# A helical minibinder against a bacterial DUF3782 protein

The surface covered by the binder ran along a helical stretch of the target, a bacterial DUF3782 domain-containing protein. Trp106, Trp109 and Trp113 lined one end, followed by Ile116, Met120, Ile123 and Leu127, with charged residues along the edges. Beyond them lay a patch formed by Ile215 and Trp235. The binder was a 68-residue pair of helices joined by a loop, so every residue numbered above 68 here belongs to the target.

Target sequence: MRAIQKISTKNLTSSAERDRQAFHEEMKKFEERAERDRQGFREEIKQYEERAEKDRKSLHEEMKAFKDEMRVYREESEKDRKSLHEEMKAFKDEMGKYKKEQDEEWKKWRKEWSNIAKKMGTIVEDLIAPVLRPTLKKYFNCEVSLEGQRMFRRKKGEDYEVDAIAACDDKVFMIEARSTPRDTDVREIKEKSERFFEFFPEFKGKKLIIIFGSITFPENVLRYASNMGIYAMGWREWEYMDILNFDDVKSI

Starting binder: SDRRERIDRLIEELSEIAEEMKDLLKRMEARDDDGFGPHAEEPREMKETIRSTIPALEAAIARYARER

Predicted starting complex, target first:
């Protein structure tokens, strides 16, 4: 009788213990799932932080590369500006040398031309000299009693030179010869004549007559000389020196 | 005689001057391209003066030679 009851009581106690163990196993499984979920979430955060750190490092390296590239660009740009500046300076220096050489050559040519013009002027004087007296008698009824070539006078540091002077009782002639007659020569001769009696006062009281001598005269120079009261002495018909504009010279 | 001798001397002197003008002009014209700086007008005017003078001078020489 004791063994049967013992077996029956043990079976009821066994059922209650099985229910307690089943509950504890369910709670243990629940806690294990919760811990696995927390670990999974921590791993997700760790992976996110690792990606963020890689991205920050990658951006830093890109920024550093960009800064280096910009530095190289600035250095090359500075070299280019310096090279251009040096080229411009070299060009300016070469142009300055060229201009200086050009100016020196022109000074030499100007001097050579001046020497040639002086030689020509002397020849024009030699062309006029042998016919001057008969020409002045023919056109001006002047029996020349005084004649001189390269007549000069100096007063108070001023030089005044006339290529030739011829005079008779009532007239004095100022003769100026030029190799290549221009309007500017006519003006210069006229201006020189305005001071004639200042430097040659011995001829005061005589009528001053101005003669401009050359081999050839352009028509405009002849006209201008005539209008300025200046007689032109040059080649007539390529045969002899003569007064070319006698009838055209304005007296008044 | 004396007249002919004076004309011959004149022809010789004018011929020498004509050759000097031609030589100077040749050297001025041999300078290439440069001409257009601030001073280009002065050399141009000088060249033009020389160019116009040479034919007139040569015409005078030819006239004197004919009248010898």
């Amino acid at each position: 009788m004791r063994a049967i009851q013992k077996i029956s009581t043990k079976n009821l106690t066994s059922s209650a213990e099985r229910d307690r163990q089943a509950f504890h196993e369910e709670m243990k499984k629940f806690e294990e799932r919760a811990e696995r979920d927390r670990q999974g979430f921590r791993e997700e955060i760790k992976q996110y932080e690792e990606r963020a750190e890689k991205d920050r490092k990658s951006l830093h390296e890109e920024m550093k590369a960009f800064k280096d590239e910009m530095r190289v660009y600035r250095e090359e740009s500075e070299k280019d500006r310096k090279s251009l500046h040096e080229e411009m300076k070299a060009f300016k220096d070469e142009m300055g040398k060229y201009k200086k050489e050009q100016d020196e050559e022109w000074k030499k040519w100007r001097k050579e031309w001046s020497n040639i013009a002086k030689k020509m002027g002397t020849i024009v004087e030699d062309l006029i000299a042998p016919v001057l007296r008969p020409t002045l008698k023919k056109y001006f009824n002047c029996e020349v009693s005084l004649e001189g070539q390269r007549m000069f006078r100096r007063k108070k540091g001023e030089d005044y030179e006339v290529d030739a002077i011829a005079a008779c009782d009532d007239k004095v002639f100022m003769i100026e010869a030029r190799s290549t007659p221009r309007d500017t020569d006519v003006r210069e001769i006229k201006e020189k004549s305005e001071r004639f009696f200042e430097f040659f006062p011995e001829f005061k009281g005589k009528k001053l007559i101005i003669i401009f001598g050359s081999i050839t005269f352009p028509e405009n120079v002849l006209r201008y000389a005539s209008n300025m009261g200046i007689y032109a002495m040059g080649w007539r018909e390529w045969e002899y020196m003569d007064i070319l504009n006698f009838d055209d010279v304005k007296s008044i | 005689s004396d007249r002919r001798e004076r004309i011959d001397r004149l022809i010789e002197e004018l011929s020498e001057i004509a050759e000097e003008m031609k030589d100077l002009l040749k050297r001025m014209e041999a300078r290439d391209d440069d001409g257009f700086g601030p001073h280009a007008e002065e050399p141009r005017e000088m060249k033009e003066t020389i160019r116009s003078t040479i034919p007139a001078l040569e015409a005078a020489i030819a006239r004197y030679a004919r009248e010898r």

Nothing was measured: the structures were computed, and every binding outcome was inferred from them. Each mutant was compared with the parent sequence, meaning the best design up to that point.

## The Trp235 patch

Asp34Asn+Arg63Met left predicted affinity about the same. Position 34, in the binder's loop, had no steady contact as either residue. On the second helix, Arg63 had only grazed target Glu237, whereas methionine lay against Trp235, Trp238 and Glu239. That extra packing brought no evident gain, and neither edit was kept.

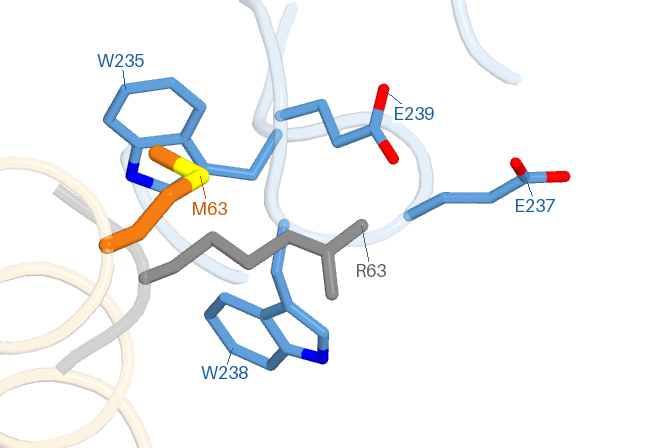
Arg63Met near target Trp235, Glu237, Trp238 and Glu239, with the old side chain gray, the new one orange and target residues blue. The close-ups each come from a single predicted structure, whose polar contacts are dashed; a bond that most other predictions lack is treated as absent in the text.

With Arg27Asp+Ala56Val, predicted affinity rose. Ala56, on the second helix, had hardly reached target Thr216, but the branched valine packed against Ile215, Thr216 and Trp235, and binder Ala60 also met Trp235. On the first helix, Asp27 replaced a salt bridge to Glu112 with a close approach of like charges. The binder's Arg31 lost Gln102 and its Thr53 lost Thr180. Better nonpolar packing by valine seemed the likelier benefit, though the edits were not separated. Both entered the parent sequence.

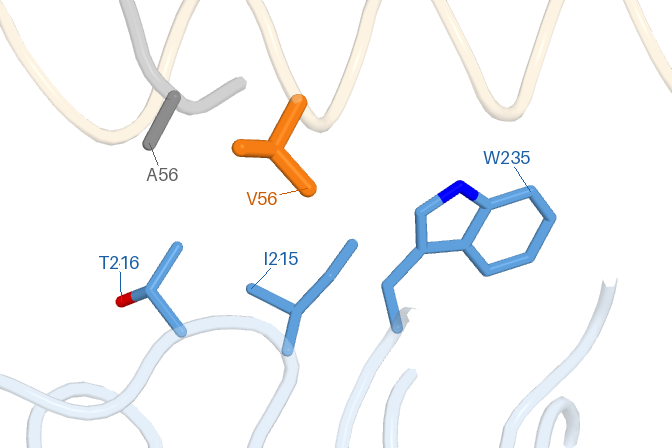
Ala56Val with target Ile215, Thr216 and Trp235.

## The tryptophan stretch and the binder's loop

Predicted binding was far weaker for Met28Asn+Gly37Glu. Asn28, on the first helix, still lay on target Trp109 as methionine had, loop position 37 had no steady contact before or after, and binder Met46 gained contact with Trp109. These contacts did not explain so large a loss. A small polar amide may cover an indole ring poorly, or glutamate may have strained a loop that used glycine's flexibility. The mutant was discarded.

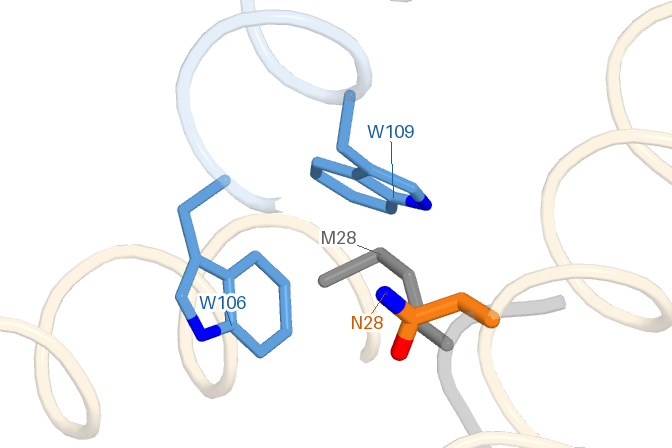
Met28Asn with target Trp106 and Trp109.

Asp27Leu made no real difference to predicted affinity. It removed the negative charge beside target Glu112, but leucine only brushed that residue and Trp109. The like-charge pairing was probably cheap, as it can be where water screens an interface edge. Asp27 stayed.

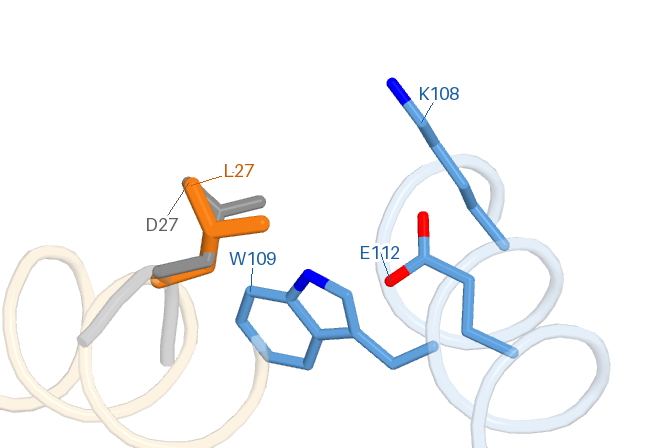
Asp27Leu with target Lys108, Trp109 and Glu112.

For Gly37Ala+Met46Leu, predicted affinity fell. Ala37 made a glancing contact with target Gln102, and Leu46, on the second helix, packed on Trp106 and Trp113 just as methionine had. In the binder's loop, Asp34 gained a backbone hydrogen bond with Tyr98 and Phe36 reached Trp109, while binder Glu42 lost its salt bridge to Arg110. An unfavorable loop rearrangement was possible, but neither edit could be singled out, and both were dropped.

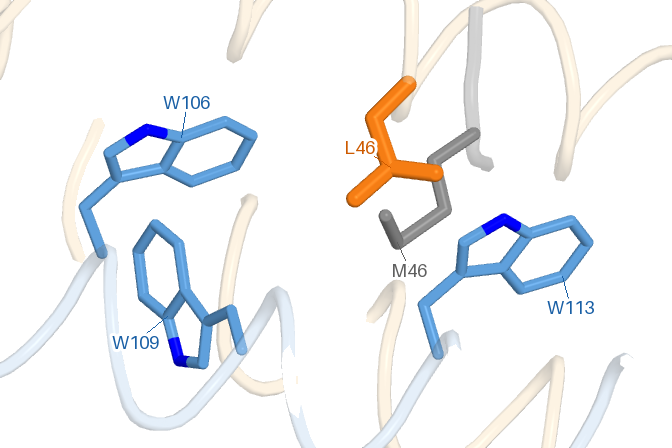
Met46Leu with target Trp106, Trp109 and Trp113.

## From Leu127 to Trp106

Ala60Ile gave stronger predicted binding. Alanine had touched only target Trp235, whereas isoleucine spanned Leu127, Ile215 and Trp235. Along the same binder helix, Leu57 gained contact with Ile215, Arg63 hydrogen-bonded to the backbone of Glu237, and Arg66 formed a salt bridge with that residue. Since the edit came alone, the gain belonged to it, most likely because a larger hydrophobic side chain filled space that alanine had left open. Ile60 joined the parent sequence.

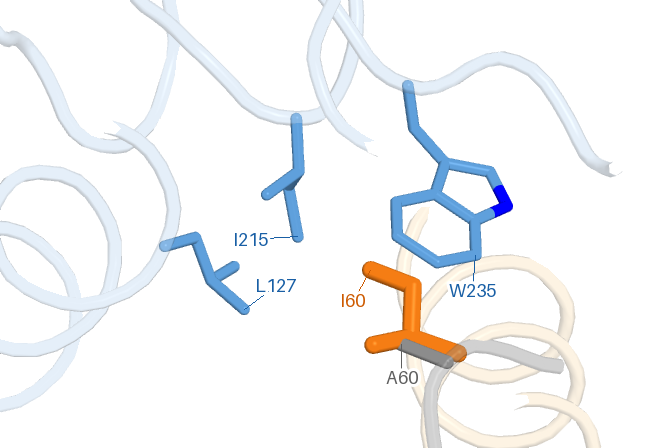
Ala60Ile with target Leu127, Ile215 and Trp235.

Leu14Ala+Pro43Lys raised predicted affinity. On the first helix, shortening Leu14 gave up most of its packing on target Ile123, and binder Glu13 lost that contact too. On the second, Pro43 had rested on Trp106, while lysine lay along both Trp106 and Trp109 and hydrogen-bonded to Gln102. Its long aliphatic stem and polar tip suit such a mixed surface. Binder Asp27 also gained a salt bridge to Lys108 and a hydrogen bond to Trp109. Lysine was the more obvious contributor, but that remained an inference, and both edits were carried forward.

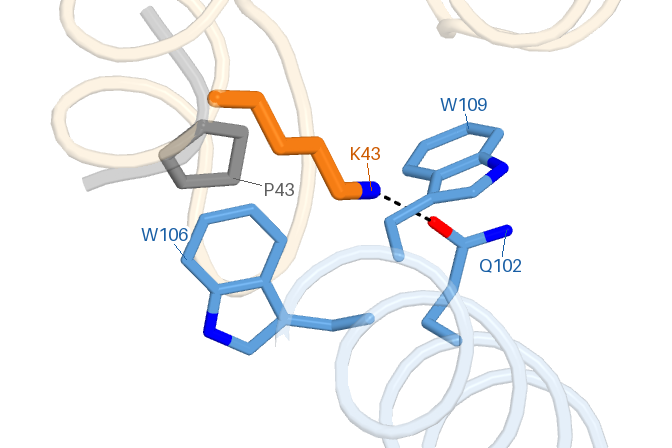
Pro43Lys with target Gln102, Trp106 and Trp109.

## Around Trp113 and Trp109

Predicted binding held steady with Met21Leu+Met46Leu. Met21, on the first helix, had packed on target Trp113, Ile116 and Met120, and the shorter leucine no longer reached Met120. Leu46 kept Trp106 and Trp113 but lost Arg110, which Met46 touched in this parent sequence. Binder Glu13 regained Ile123. Both leucines preserved the tryptophan packing, which may have been enough, but neither was adopted.

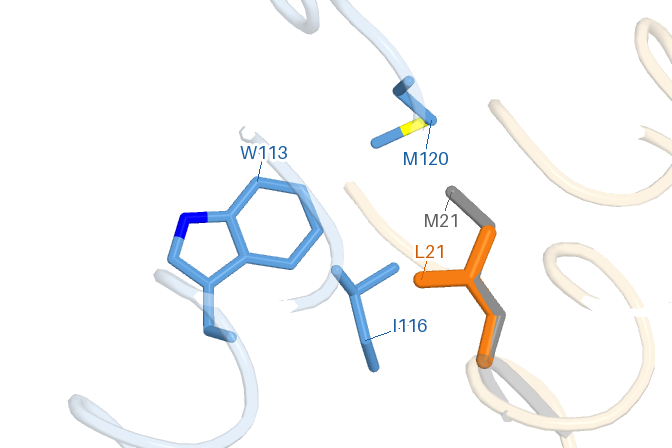
Met21Leu with target Trp113, Ile116 and Met120.

Met21Asn+Met46Leu also left predicted affinity essentially unchanged. Asn21 only skimmed the target residues that methionine had packed against, and Leu46 again lost Arg110. On the binder's first helix, Leu10 traded Ile123 for Asp126, Glu16 formed a salt bridge to Lys119, and Glu20 packed against that lysine. Either these contacts compensated or Met21 mattered less than its central location suggested. The parent sequence was retained.

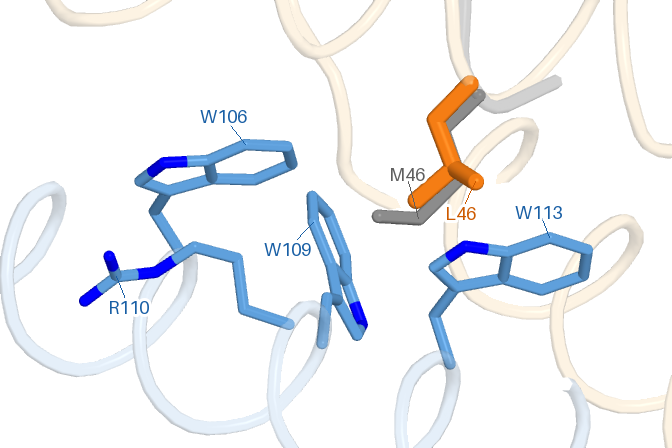
Met46Leu with target Trp106, Trp109, Arg110 and Trp113.

Asp32Tyr had no appreciable effect on predicted binding. The loop aspartate had been in marginal contact with target Trp109, and tyrosine found no steady partner, while binder Asp33 lost its hydrogen bond to Tyr98. An aromatic ring presumably offered little where it did not settle against the target, and the edit was not kept.

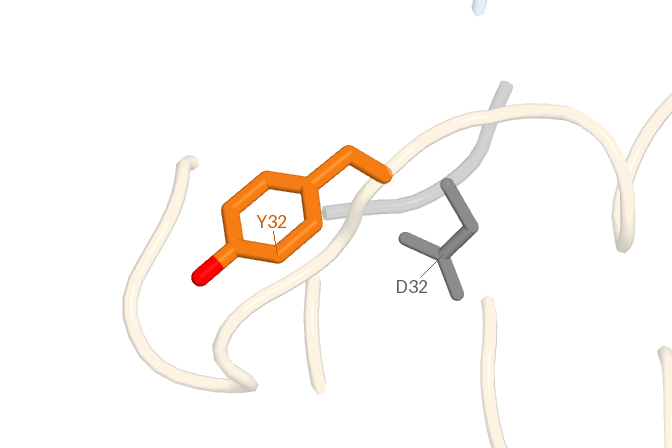
Asp32Tyr, with the old binder laid onto the new pose and no target residue close enough to be drawn.

## The middle of the interface

With Thr53Asn+Arg66Lys, predicted affinity stayed level. Thr53, on the second helix, had packed on target Met120, and asparagine instead hydrogen-bonded to Thr216. Arg66 had no steady contact in this parent sequence, nor did lysine. Binder Glu13 picked up Ile123, and Glu16 paired with Lys119. Exchanging packing for a hydrogen bond looked like an even trade, and both edits were set aside.

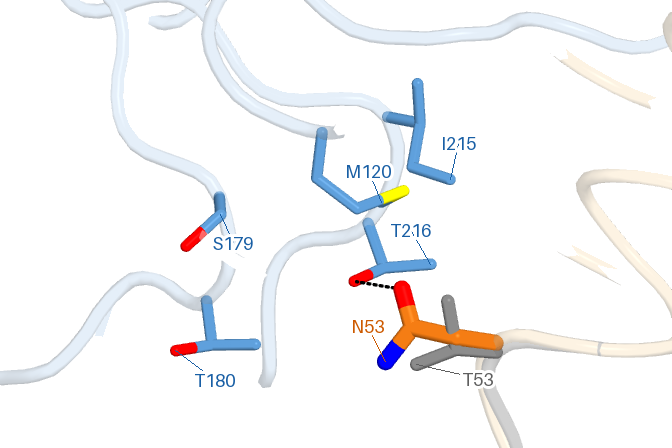
Thr53Asn with target Met120, Ser179, Thr180, Ile215 and Thr216.

Ile17Val produced little change in predicted affinity. Though smaller by a methylene group, valine kept this first-helix position against target Lys119, Met120 and Ile123, while binder Leu10 slipped off Ile123. Either branched side chain appeared adequate, and Ile17 remained.

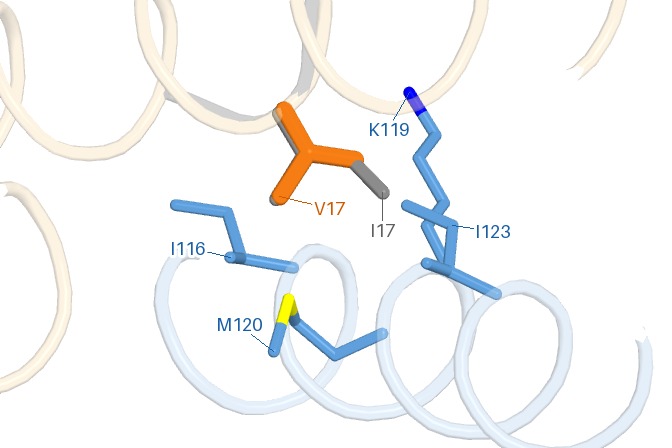
Ile17Val with target Ile116, Lys119, Met120 and Ile123.

Predicted binding was neither stronger nor weaker for Glu20Met+Met46Leu. Glu20, on the first helix, had packed on target Ile116 and formed a salt bridge with Lys119. Methionine packed against both without the charge, and Leu46 kept its tryptophans but not Arg110. The salt bridge seemed replaceable by nonpolar contact with the lysine's stem. Neither edit went forward.

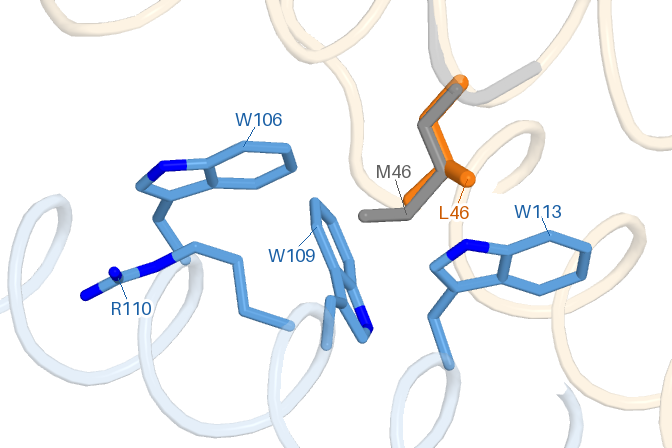
Met46Leu with target Trp106, Trp109, Arg110 and Trp113.

Met21Ser+Gly37Ala left predicted affinity close to that of the parent sequence. Serine kept only faint contact with target Trp113 and Ile116, and Ala37 brushed Gln102 as well as Tyr98, which glycine had grazed. Binder Asp27 lost its bonds to Lys108 and Trp109, and Asp33 its bond to Tyr98, while Glu13 regained Ile123 and Glu16 paired with Lys119. The result again suggested that position 21 was permissive, and showed that the loop could accept alanine in this setting. The mutant was not retained.

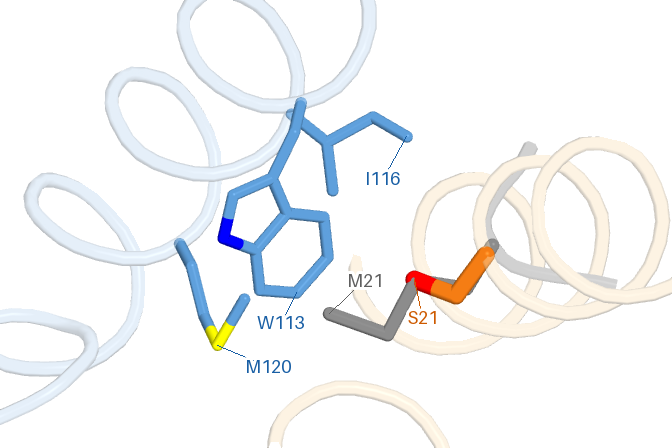
Met21Ser with target Trp113, Ile116 and Met120.

Met46Leu by itself was neutral for predicted binding. Leucine preserved the packing on target Trp106 and Trp113 and gave up Arg110, apparently at little cost. The earlier fall with Gly37Ala+Met46Leu may therefore have depended on that combination or on the older parent sequence. Met46 stayed.

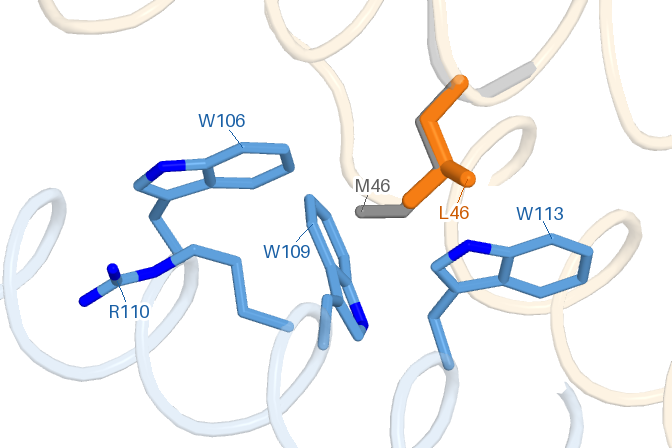
Met46Leu with target Trp106, Trp109, Arg110 and Trp113.

## The whole interface

The best design carried Leu14Ala+Arg27Asp+Pro43Lys+Ala56Val+Ala60Ile. Its predicted binding was far stronger than that of the starting binder, and its interface was modelled with confidence.

Final binder: SDRRERIDRLIEEASEIAEEMKDLLKDMEARDDDGFGPHAEEKREMKETIRSTIPVLEAIIARYARER

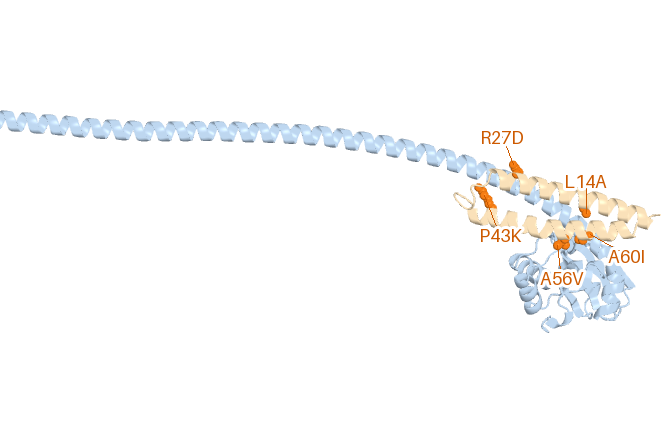
The whole final complex, with the target pale blue, the binder pale orange and side chains that differ from the start as orange spheres.

The predictions favored branched hydrophobic side chains against the target's Leu127, Ile215 and Trp235. Binder Ile60 was the clearest case, with Val56 supported as part of a pair. At the other end, they favored a design with Lys43 lying across Trp106 and Trp109 and reaching Gln102, also introduced in a pair. Binder Leu24, Met28, Ile50 and methionine or leucine at 46 supplied nonpolar cover for the tryptophans, although Leu24 and Ile50 were never varied.

Between these ends, the modelled interface was forgiving. Binder position 17 accepted isoleucine or valine, position 21 tolerated even small polar residues in paired edits, and the charges at 20 and 27 could be replaced. Methionine at 63 and tyrosine at 32 offered no predicted advantage. The combinations to avoid were Met28Asn+Gly37Glu above all and, less certainly, Gly37Ala+Met46Leu, so the predictions favored keeping position 28 hydrophobic and leaving glycine at 37.